Side-chain swaps in a nanobody against a DUF4258 protein

The target was a DUF4258 domain-containing protein from Planctomycetota.

Target sequence: MNLHDALIDWDEPDDENSNTGHIAEHGLTPDEVESALFDGDTTFDVSDSSGRPIAFGKTVTGRFIAIVFEVLNIADPLIVRPITAYEVSEPRK

Starting nanobody, numbered sequentially along the chain: QVKLEESGGGLVQAGRSLRLSCAASEHLSRFLIMGWFRQAPGKERESVAVIVVNGLEISYADSVKGRFTISRDNAKKTLYLQMNSLKPEDTAVYYCAALRLSSRGRWSWGQGTQVTVSS

Predicted complex (target, then binder):
Amino acid sequence: MNLHDALIDWDEPDDENSNTGHIAEHGLTPDEVESALFDGDTTFDVSDSSGRPIAFGKTVTGRFIAIVFEVLNIADPLIVRPITAYEVSEPRK
Amino acid sequence: QVKLEESGGGLVQAGRSLRLSCAASEHLSRFLIMGWFRQAPGKERESVAVIVVNGLEISYADSVKGRFTISRDNAKKTLYLQMNSLKPEDTAVYYCAALRLSSRGRWSWGQGTQVTVSS
């Protein structure tokens, strides 16, 4: 009955074209990506170039990243699949 | 915590229109998903319309398709529900809801606004 849990869909690390491999090409780990997705200040938009959902957030390691993802399921449970992620400049306040 | 405040409900004759508004205490970009839900007396709360990530995906309950339109205004931090061709069966308390990923899938809810459609 825990309808509140969100799941992040990660491929096996050794799969060719895995999403874990794509983020590793940018020097990021699944833990870093998850920490940014779940950060309370993270924002969501649609990528102009791909038309996919994109999140902007800070990792627990202090990096500001963009995460391109898909929403595979919106409830019971919520499932988000990262596609790629990369460090970006944090917007000035 | 995020606060959601609905307005625009009331008593209206069947066939007429009503527009609901939901003011959020934060920028709407903080929410992965927003939506309108409703609960009629003696029934379970049901989804009416859901908008994912700034309009990328929008879904409607079958009973309201073609009559209701969900939209959002980021500058005003407001979610809307335009309800046209209202029917007595649309009578319910309407709730605004929003989902931040940081809440691990837990929705935030407004207190609701009553919509009553008389024939």
């Amino acid at each position: 009955m825990n309808l509140h849990d969100a799941l992040i869909d990660w491929d096996e690390p050794d799969d060719e074209n895995s999403n874990t491999g794509h983020i590793a090409e940018h020097g990021l780990t699944p833990d870093e990506v998850e920490s940014a997705l779940f950060d309370g200040d993270t924002t969501f938009d649609v990528s102009d170039s791909s038309g996919r959902p994109i999140a902007f957030g800070k990792t627990v390691t202090g990096r500001f990243i963009a995460i391109v993802f898909e929403v595979l399921n919106i409830a019971d449970p919520l499932i988000v699949r990262p596609i790629t992620a990369y460090e970006v400049s944090e917007p000035r306040k | 915590q995020v606060k959601l405040e609905e307005s625009g409900g009331g008593l209206v004759q069947a066939g007429r229109s009503l527009r609901l508004s939901c003011a959020a205490s934060e920028h709407l970009s903080r929410f992965l998903i927003m939506g309108w839900f409703r609960q009629a007396p003696g029934k379970e709360r049901e989804s009416v319309a859901v908008i994912v990530v700034n309009g990328l995906e929008i879904s409607y309950a079958d009973s309201v398709k073609g009559r209701f339109t969900i939209s959002r205004d980021n500058a005003k931090k407001t979610l809307y529900l335009q309800m046209n061709s209202l029917k007595p069966e649309d009578t319910a308390v309407y709730y605004c809801a929003a989902l931040r990923l940081s809440s691990r899938g837990r929705w935030s809810w407004g207190q609701g606004t009553q919509v009553t459609v008389s024939s």

Every structure and binding effect described here was computed, and none was measured.

We begin in the nanobody's CDR1, with S29->L/R30->Y/L32->P. In summary, this was a large predicted setback against the starting design, which remained the incumbent. L29 kept serine's contact with target T43 and its backbone hydrogen bond to target F44. Y30 lay against the target's D41 and T43, giving up arginine's salt bridge to D41 and hydrogen bond to the G40 backbone. L32 had rested on a greasy target patch of F44, F69 and L78, but proline reached only F44. That retreat may have been costly, though the swaps came together and we cannot separate them.

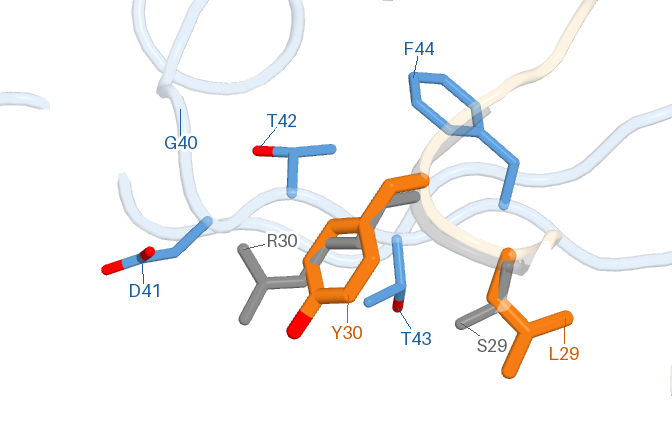
R30->Y and S29->L near target G40, D41, T43 and F44, with old side chains gray, new ones orange and target residues blue. Throughout, dashed lines are the polar contacts of just the one model drawn; the description keeps to bonds found in a majority of the models.

The predicted effect of S29->T on binding, judged against the incumbent, was a reduction. The backbone hydrogen bond to target F44 survived, but the contact with target T43 went. Threonine branches right beside the backbone and may have sat less comfortably there than serine.

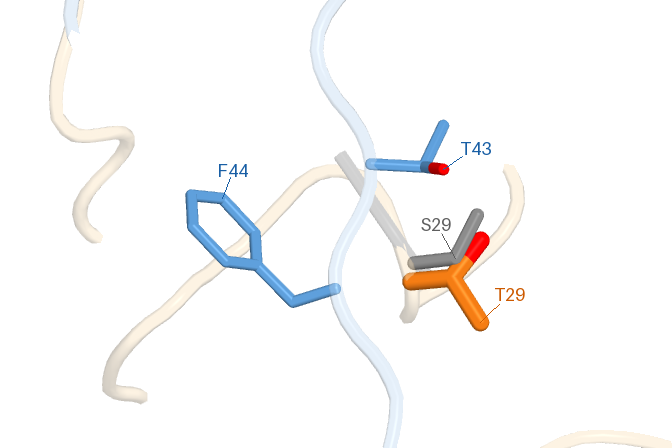
S29->T beside target T43 and F44.

Here is the takeaway for L56->G, in CDR2: predicted binding held roughly steady, and the incumbent stayed. Leucine had covered target V46 and P53, whereas glycine only grazed V46. The binder's N54 also lost its hydrogen bond to target D45. Apparently these contacts were worth little on balance.

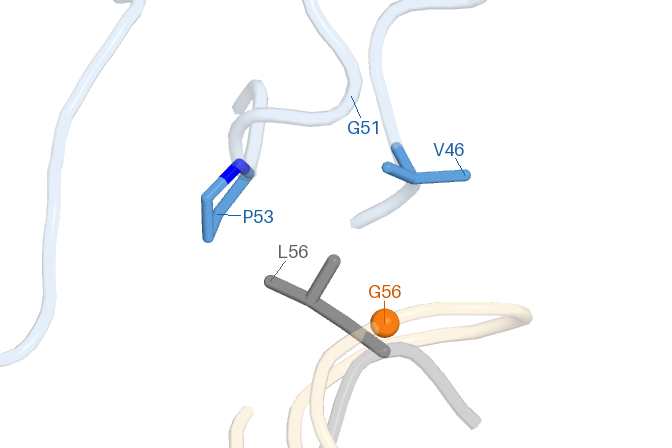
L56->G with target V46, G51 and P53.

Judged against the incumbent, S29->I/L32->M/R100->K conferred greatly diminished binding in the prediction. I29 preserved serine's contacts, and M32 preserved leucine's while extending to target V80. In CDR3, lysine lost the hydrogen bond that R100 had made to the target's G40 backbone, and the binder's L56 came away from target V46 and P53. Arginine's broad hydrogen-bonding tip may matter at 100, but this mutant did not isolate it.

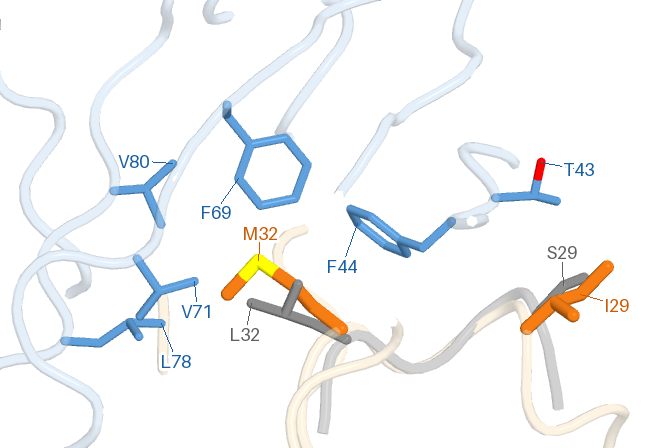
L32->M and S29->I among target T43, F44, F69, L78 and V80.

When L32->P/L99->N/L101->M was assessed, the binder was predicted to underperform the incumbent. Proline again touched only F44 on the target. In CDR3, N99 still met target L78, now with a polar group against a hydrocarbon. L101 had nestled among target L37, F38, F44 and V80, and methionine traded V80 for A6. The binder's R30 also lost its salt bridge. Poorer hydrophobic packing is a plausible reading, without one clear culprit.

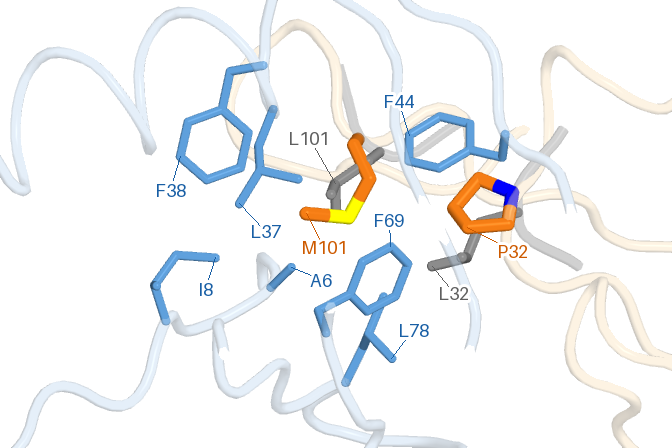
L101->M and L32->P with target A6, L37, F38, F44, F69 and L78.

The summary for S29->H/I33->V/R106->F was a large predicted setback. H29 kept its hold on target T43 and F44, V33 still touched target I74, and CDR3 position 106 stayed on the fringe. Elsewhere the binder's R30 let go of target D41, and its V53 left target D45. The swapped residues' own contacts do not explain a drop this large.

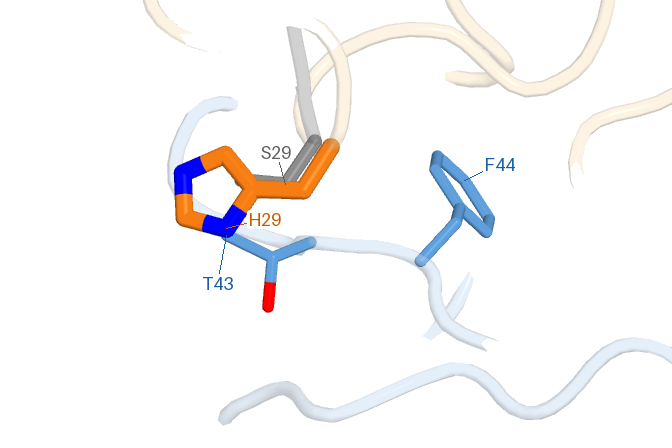
S29->H beside target T43 and F44.

For L32->Y, the predicted effect on binding was a large reduction from the incumbent. Tyrosine kept target F44 and F69 but exchanged L78 for V71. The binder's L99 lost L78 too, and CDR2 lost contacts with target P53 and D45. Since this was a lone swap, we can infer that a rigid ring with a polar tip fitted the patch much less well than leucine.

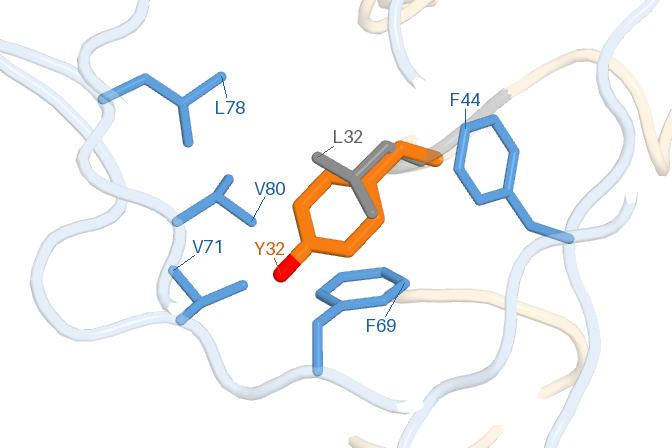
L32->Y among target F44, F69, V71, L78 and V80.

The takeaway for L56->I was that predicted binding deteriorated. Isoleucine made no lasting contact with the target, and in CDR1, S29, R30 and L32 lost packing against target T43, D41 and L78, respectively. Glycine had given up most of leucine's contact without harm, so the wider disturbance seems the likelier cause.

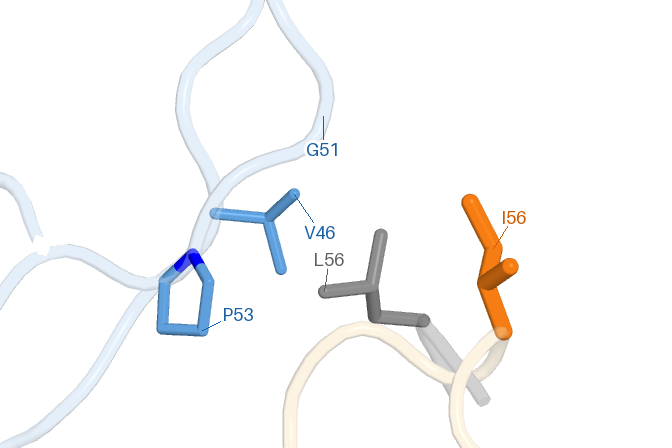
L56->I with target V46, G51 and P53.

Set against the incumbent, L56->N/L101->Q/S102->Q conferred far weaker predicted binding. The complex could not be placed reliably, so we know only the old contacts: L56 on target V46 and P53, L101 in its hydrophobic hollow, and S102 on target F38. Burying a polar amide in place of L101 could be expensive, although any of these swaps may have contributed.

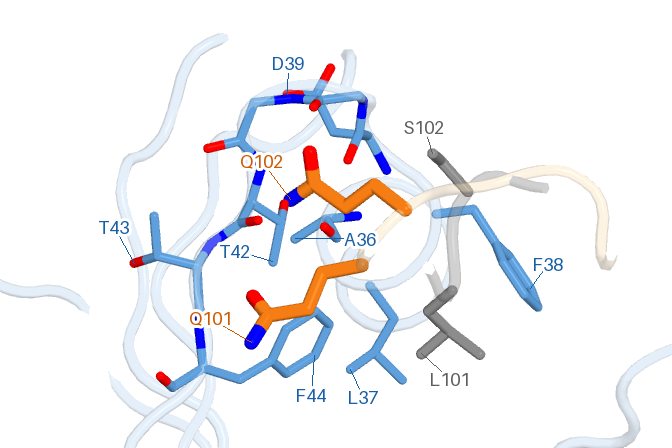
L101->Q and S102->Q, laid onto the earlier design's pose, near target L37, F38 and F44.

With L56->V assessed, the binder was predicted to outperform the incumbent, and this mutant took its place. Valine kept the contacts with target V46 and P53. The binder's V50 gained target I74, while its N54 lost the hydrogen bond to target D45. Perhaps the shorter side chain let CDR2 settle while still covering that surface, which neither glycine nor isoleucine had done.

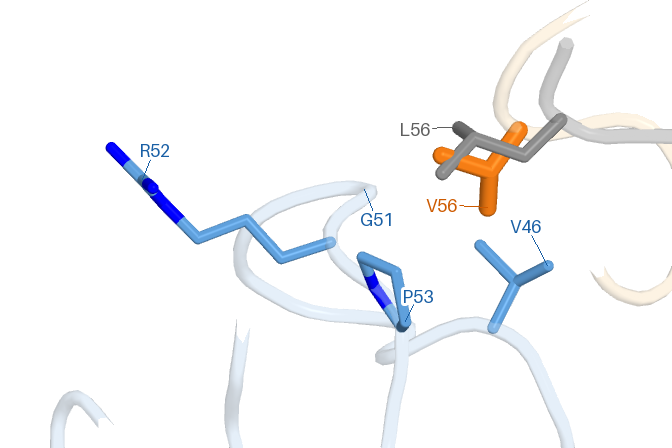
L56->V with target V46, G51, R52 and P53.

For R30->N/G105->F/W107->F, the summary was a large predicted setback against the new incumbent, with no trustworthy binding geometry. R30 had bonded to target G40 and D41. In CDR3, G105 had only brushed target A6 and L78, and W107 target I74. A ring replacing glycine might crowd the interface or reshape the loop, but that is conjecture.

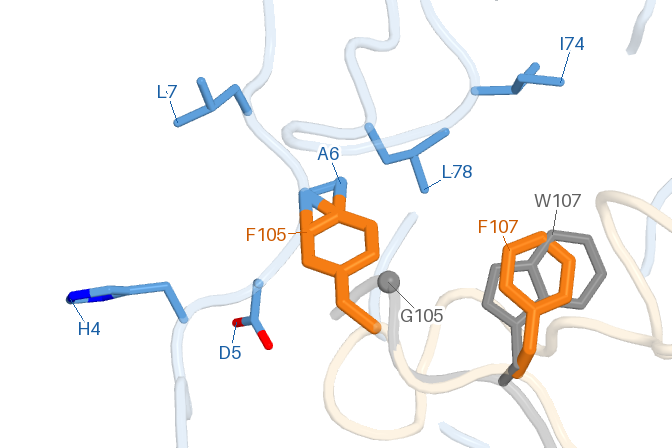
G105->F and W107->F near target A6, I74 and L78.

The effect of V53->W/V56->F/R104->M, judged against the incumbent, was a large reduction in predicted binding. Again the pose was uncertain. The binder's V53 had fitted against target F44, D45 and P53, its V56 against V46 and P53, and its R104 against F38. Aromatic rings may simply have been too bulky for the spaces those CDR2 valines filled.

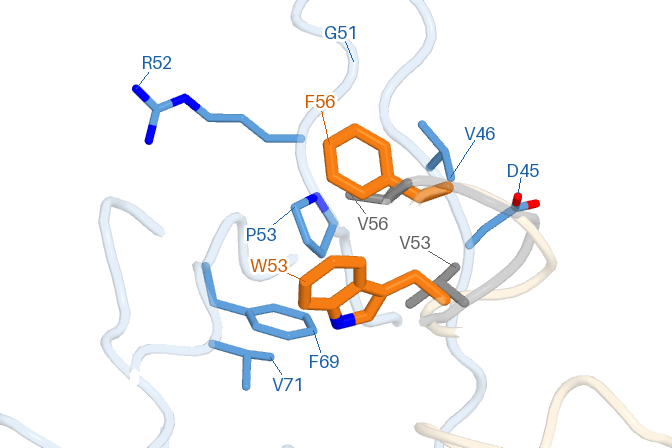
V53->W and V56->F near target D45, V46, P53 and F69.

Here is the takeaway for S29->R/R30->Y/V52->I: predicted binding improved, and this mutant, still carrying V56, became the incumbent. R29 kept the contact with target T43 and the backbone bond to target F44. Y30 exchanged arginine's polar bonds for packing on target D41 and T43. In CDR2, the larger I52 made firm contact with target V71, which valine had only skimmed, and N54 regained its bond to target D45.

No swap can take the credit alone, but the salt bridge was evidently dispensable in this combination. Y30 had also appeared in our first mutant, which suggests that its companions, or the way they combined, caused that loss.

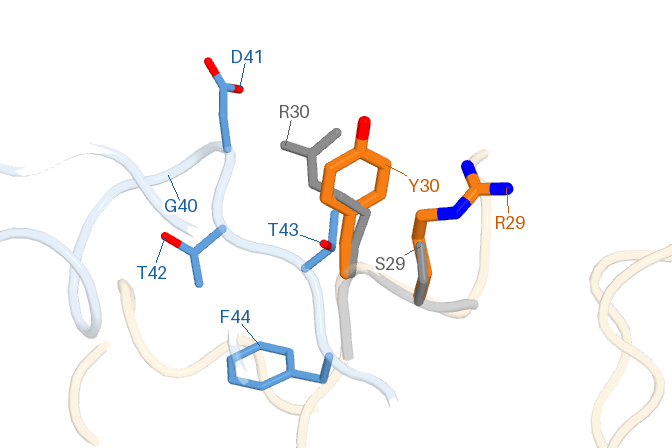
R30->Y and S29->R near target G40, D41, T43 and F44.

Judged against this incumbent, L32->W conferred sharply diminished predicted binding. Leucine had been touching target F44, F69, V71 and L78, and with tryptophan no dependable pose emerged. Taken with tyrosine, this suggests a site too snug for large rings, even largely hydrophobic ones.

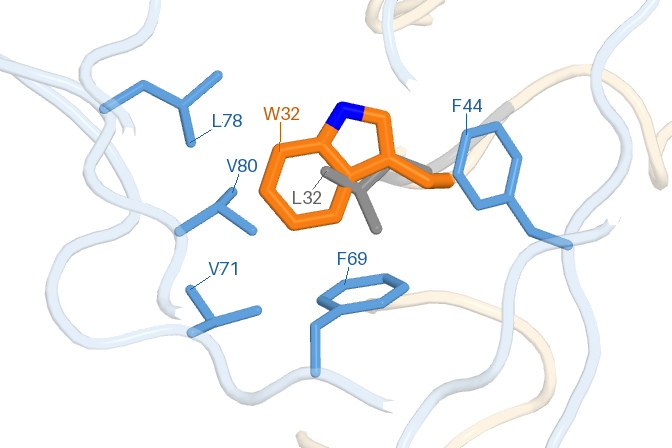
L32->W among target F44, F69, V71, L78 and V80.

When N54->Q was assessed, the binder was predicted to perform much like the incumbent, which was retained. Both amides hydrogen-bonded to target D45, so this CDR2 position seemed to accommodate the extra length without profiting from it.

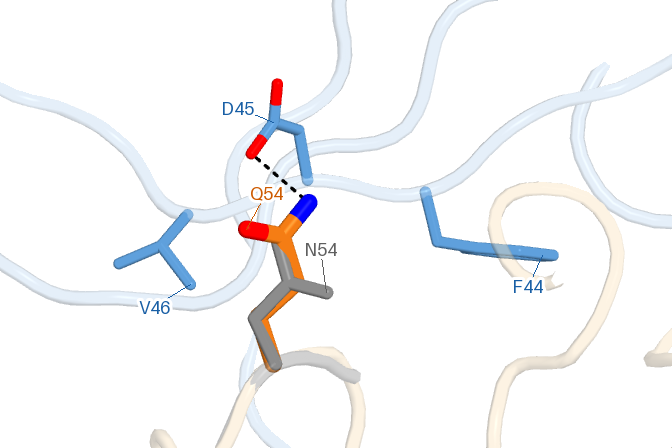
N54->Q beside target F44, D45 and V46.

In summary, L32->F/V53->R/G105->I was a large predicted setback, and it gave no reliable pose. It put another ring in the site L32 had filled, a long charged chain where V53 had met target F44 and D45, and bulk where G105 had skirted target A6. Crowding would fit the earlier results, but we cannot say which swap was responsible.

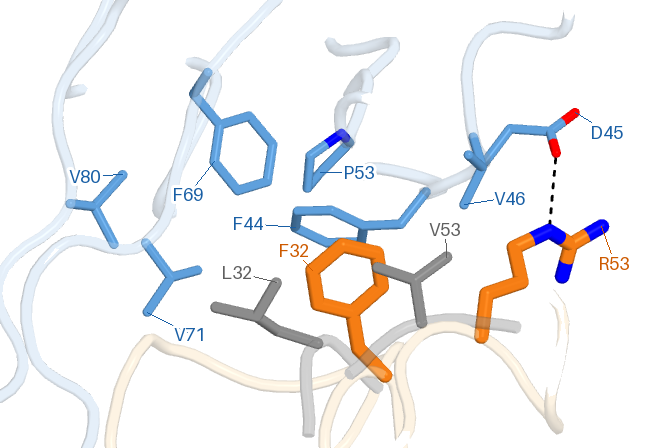
L32->F and V53->R near target F44, D45, F69 and V71.

The best design overall therefore carried S29->R/R30->Y/V52->I/L56->V. It was predicted to bind far better than the starting nanobody, with a confidently modelled interface.

Its sequence: QVKLEESGGGLVQAGRSLRLSCAASEHLRYFLIMGWFRQAPGKERESVAVIIVNGVEISYADSVKGRFTISRDNAKKTLYLQMNSLKPEDTAVYYCAALRLSSRGRWSWGQGTQVTVSS

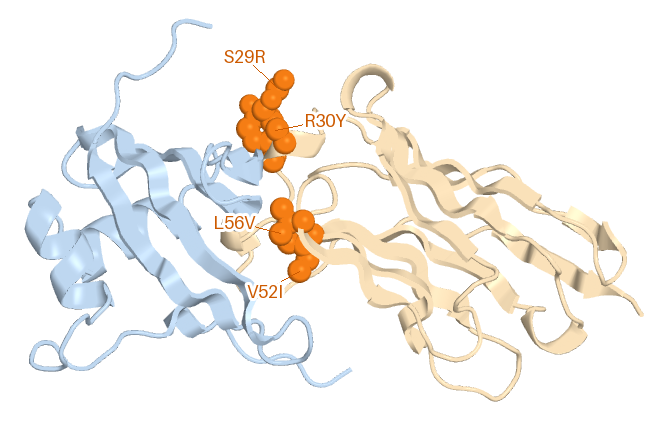
The whole final complex, with the target pale blue, the binder pale orange and side chains that differ from the start as orange spheres.

So what does this target want? The predictions favored medium-sized aliphatic side chains on its hydrophobic face: binder L32 against target F44, F69, V71 and L78, and binder L101 against target L37, F38, F44 and V80. The evidence was firmest at 32, where tyrosine and tryptophan each did much worse alone. Around these, the best design placed I33 and V50 on target I74, I52 on V71, V53 on F44 and D45, and L99 on L78. At binder position 56, valine was favored over leucine, and isoleucine was disfavored.

Along the polar edge, the favored design kept a backbone bond from binder 29 to target F44, with R29 and Y30 lying on target T43. Either amide served at binder 54, facing target D45. Binder R100 bonded to target G40, while S102 and R104 rested on target F38. The predictions argued against large rings at 32 and threonine at 29. More tentatively, since these swaps came only in groups, they argued against proline at 32, a polar residue at 101, and bulk at 53, 56 or 105.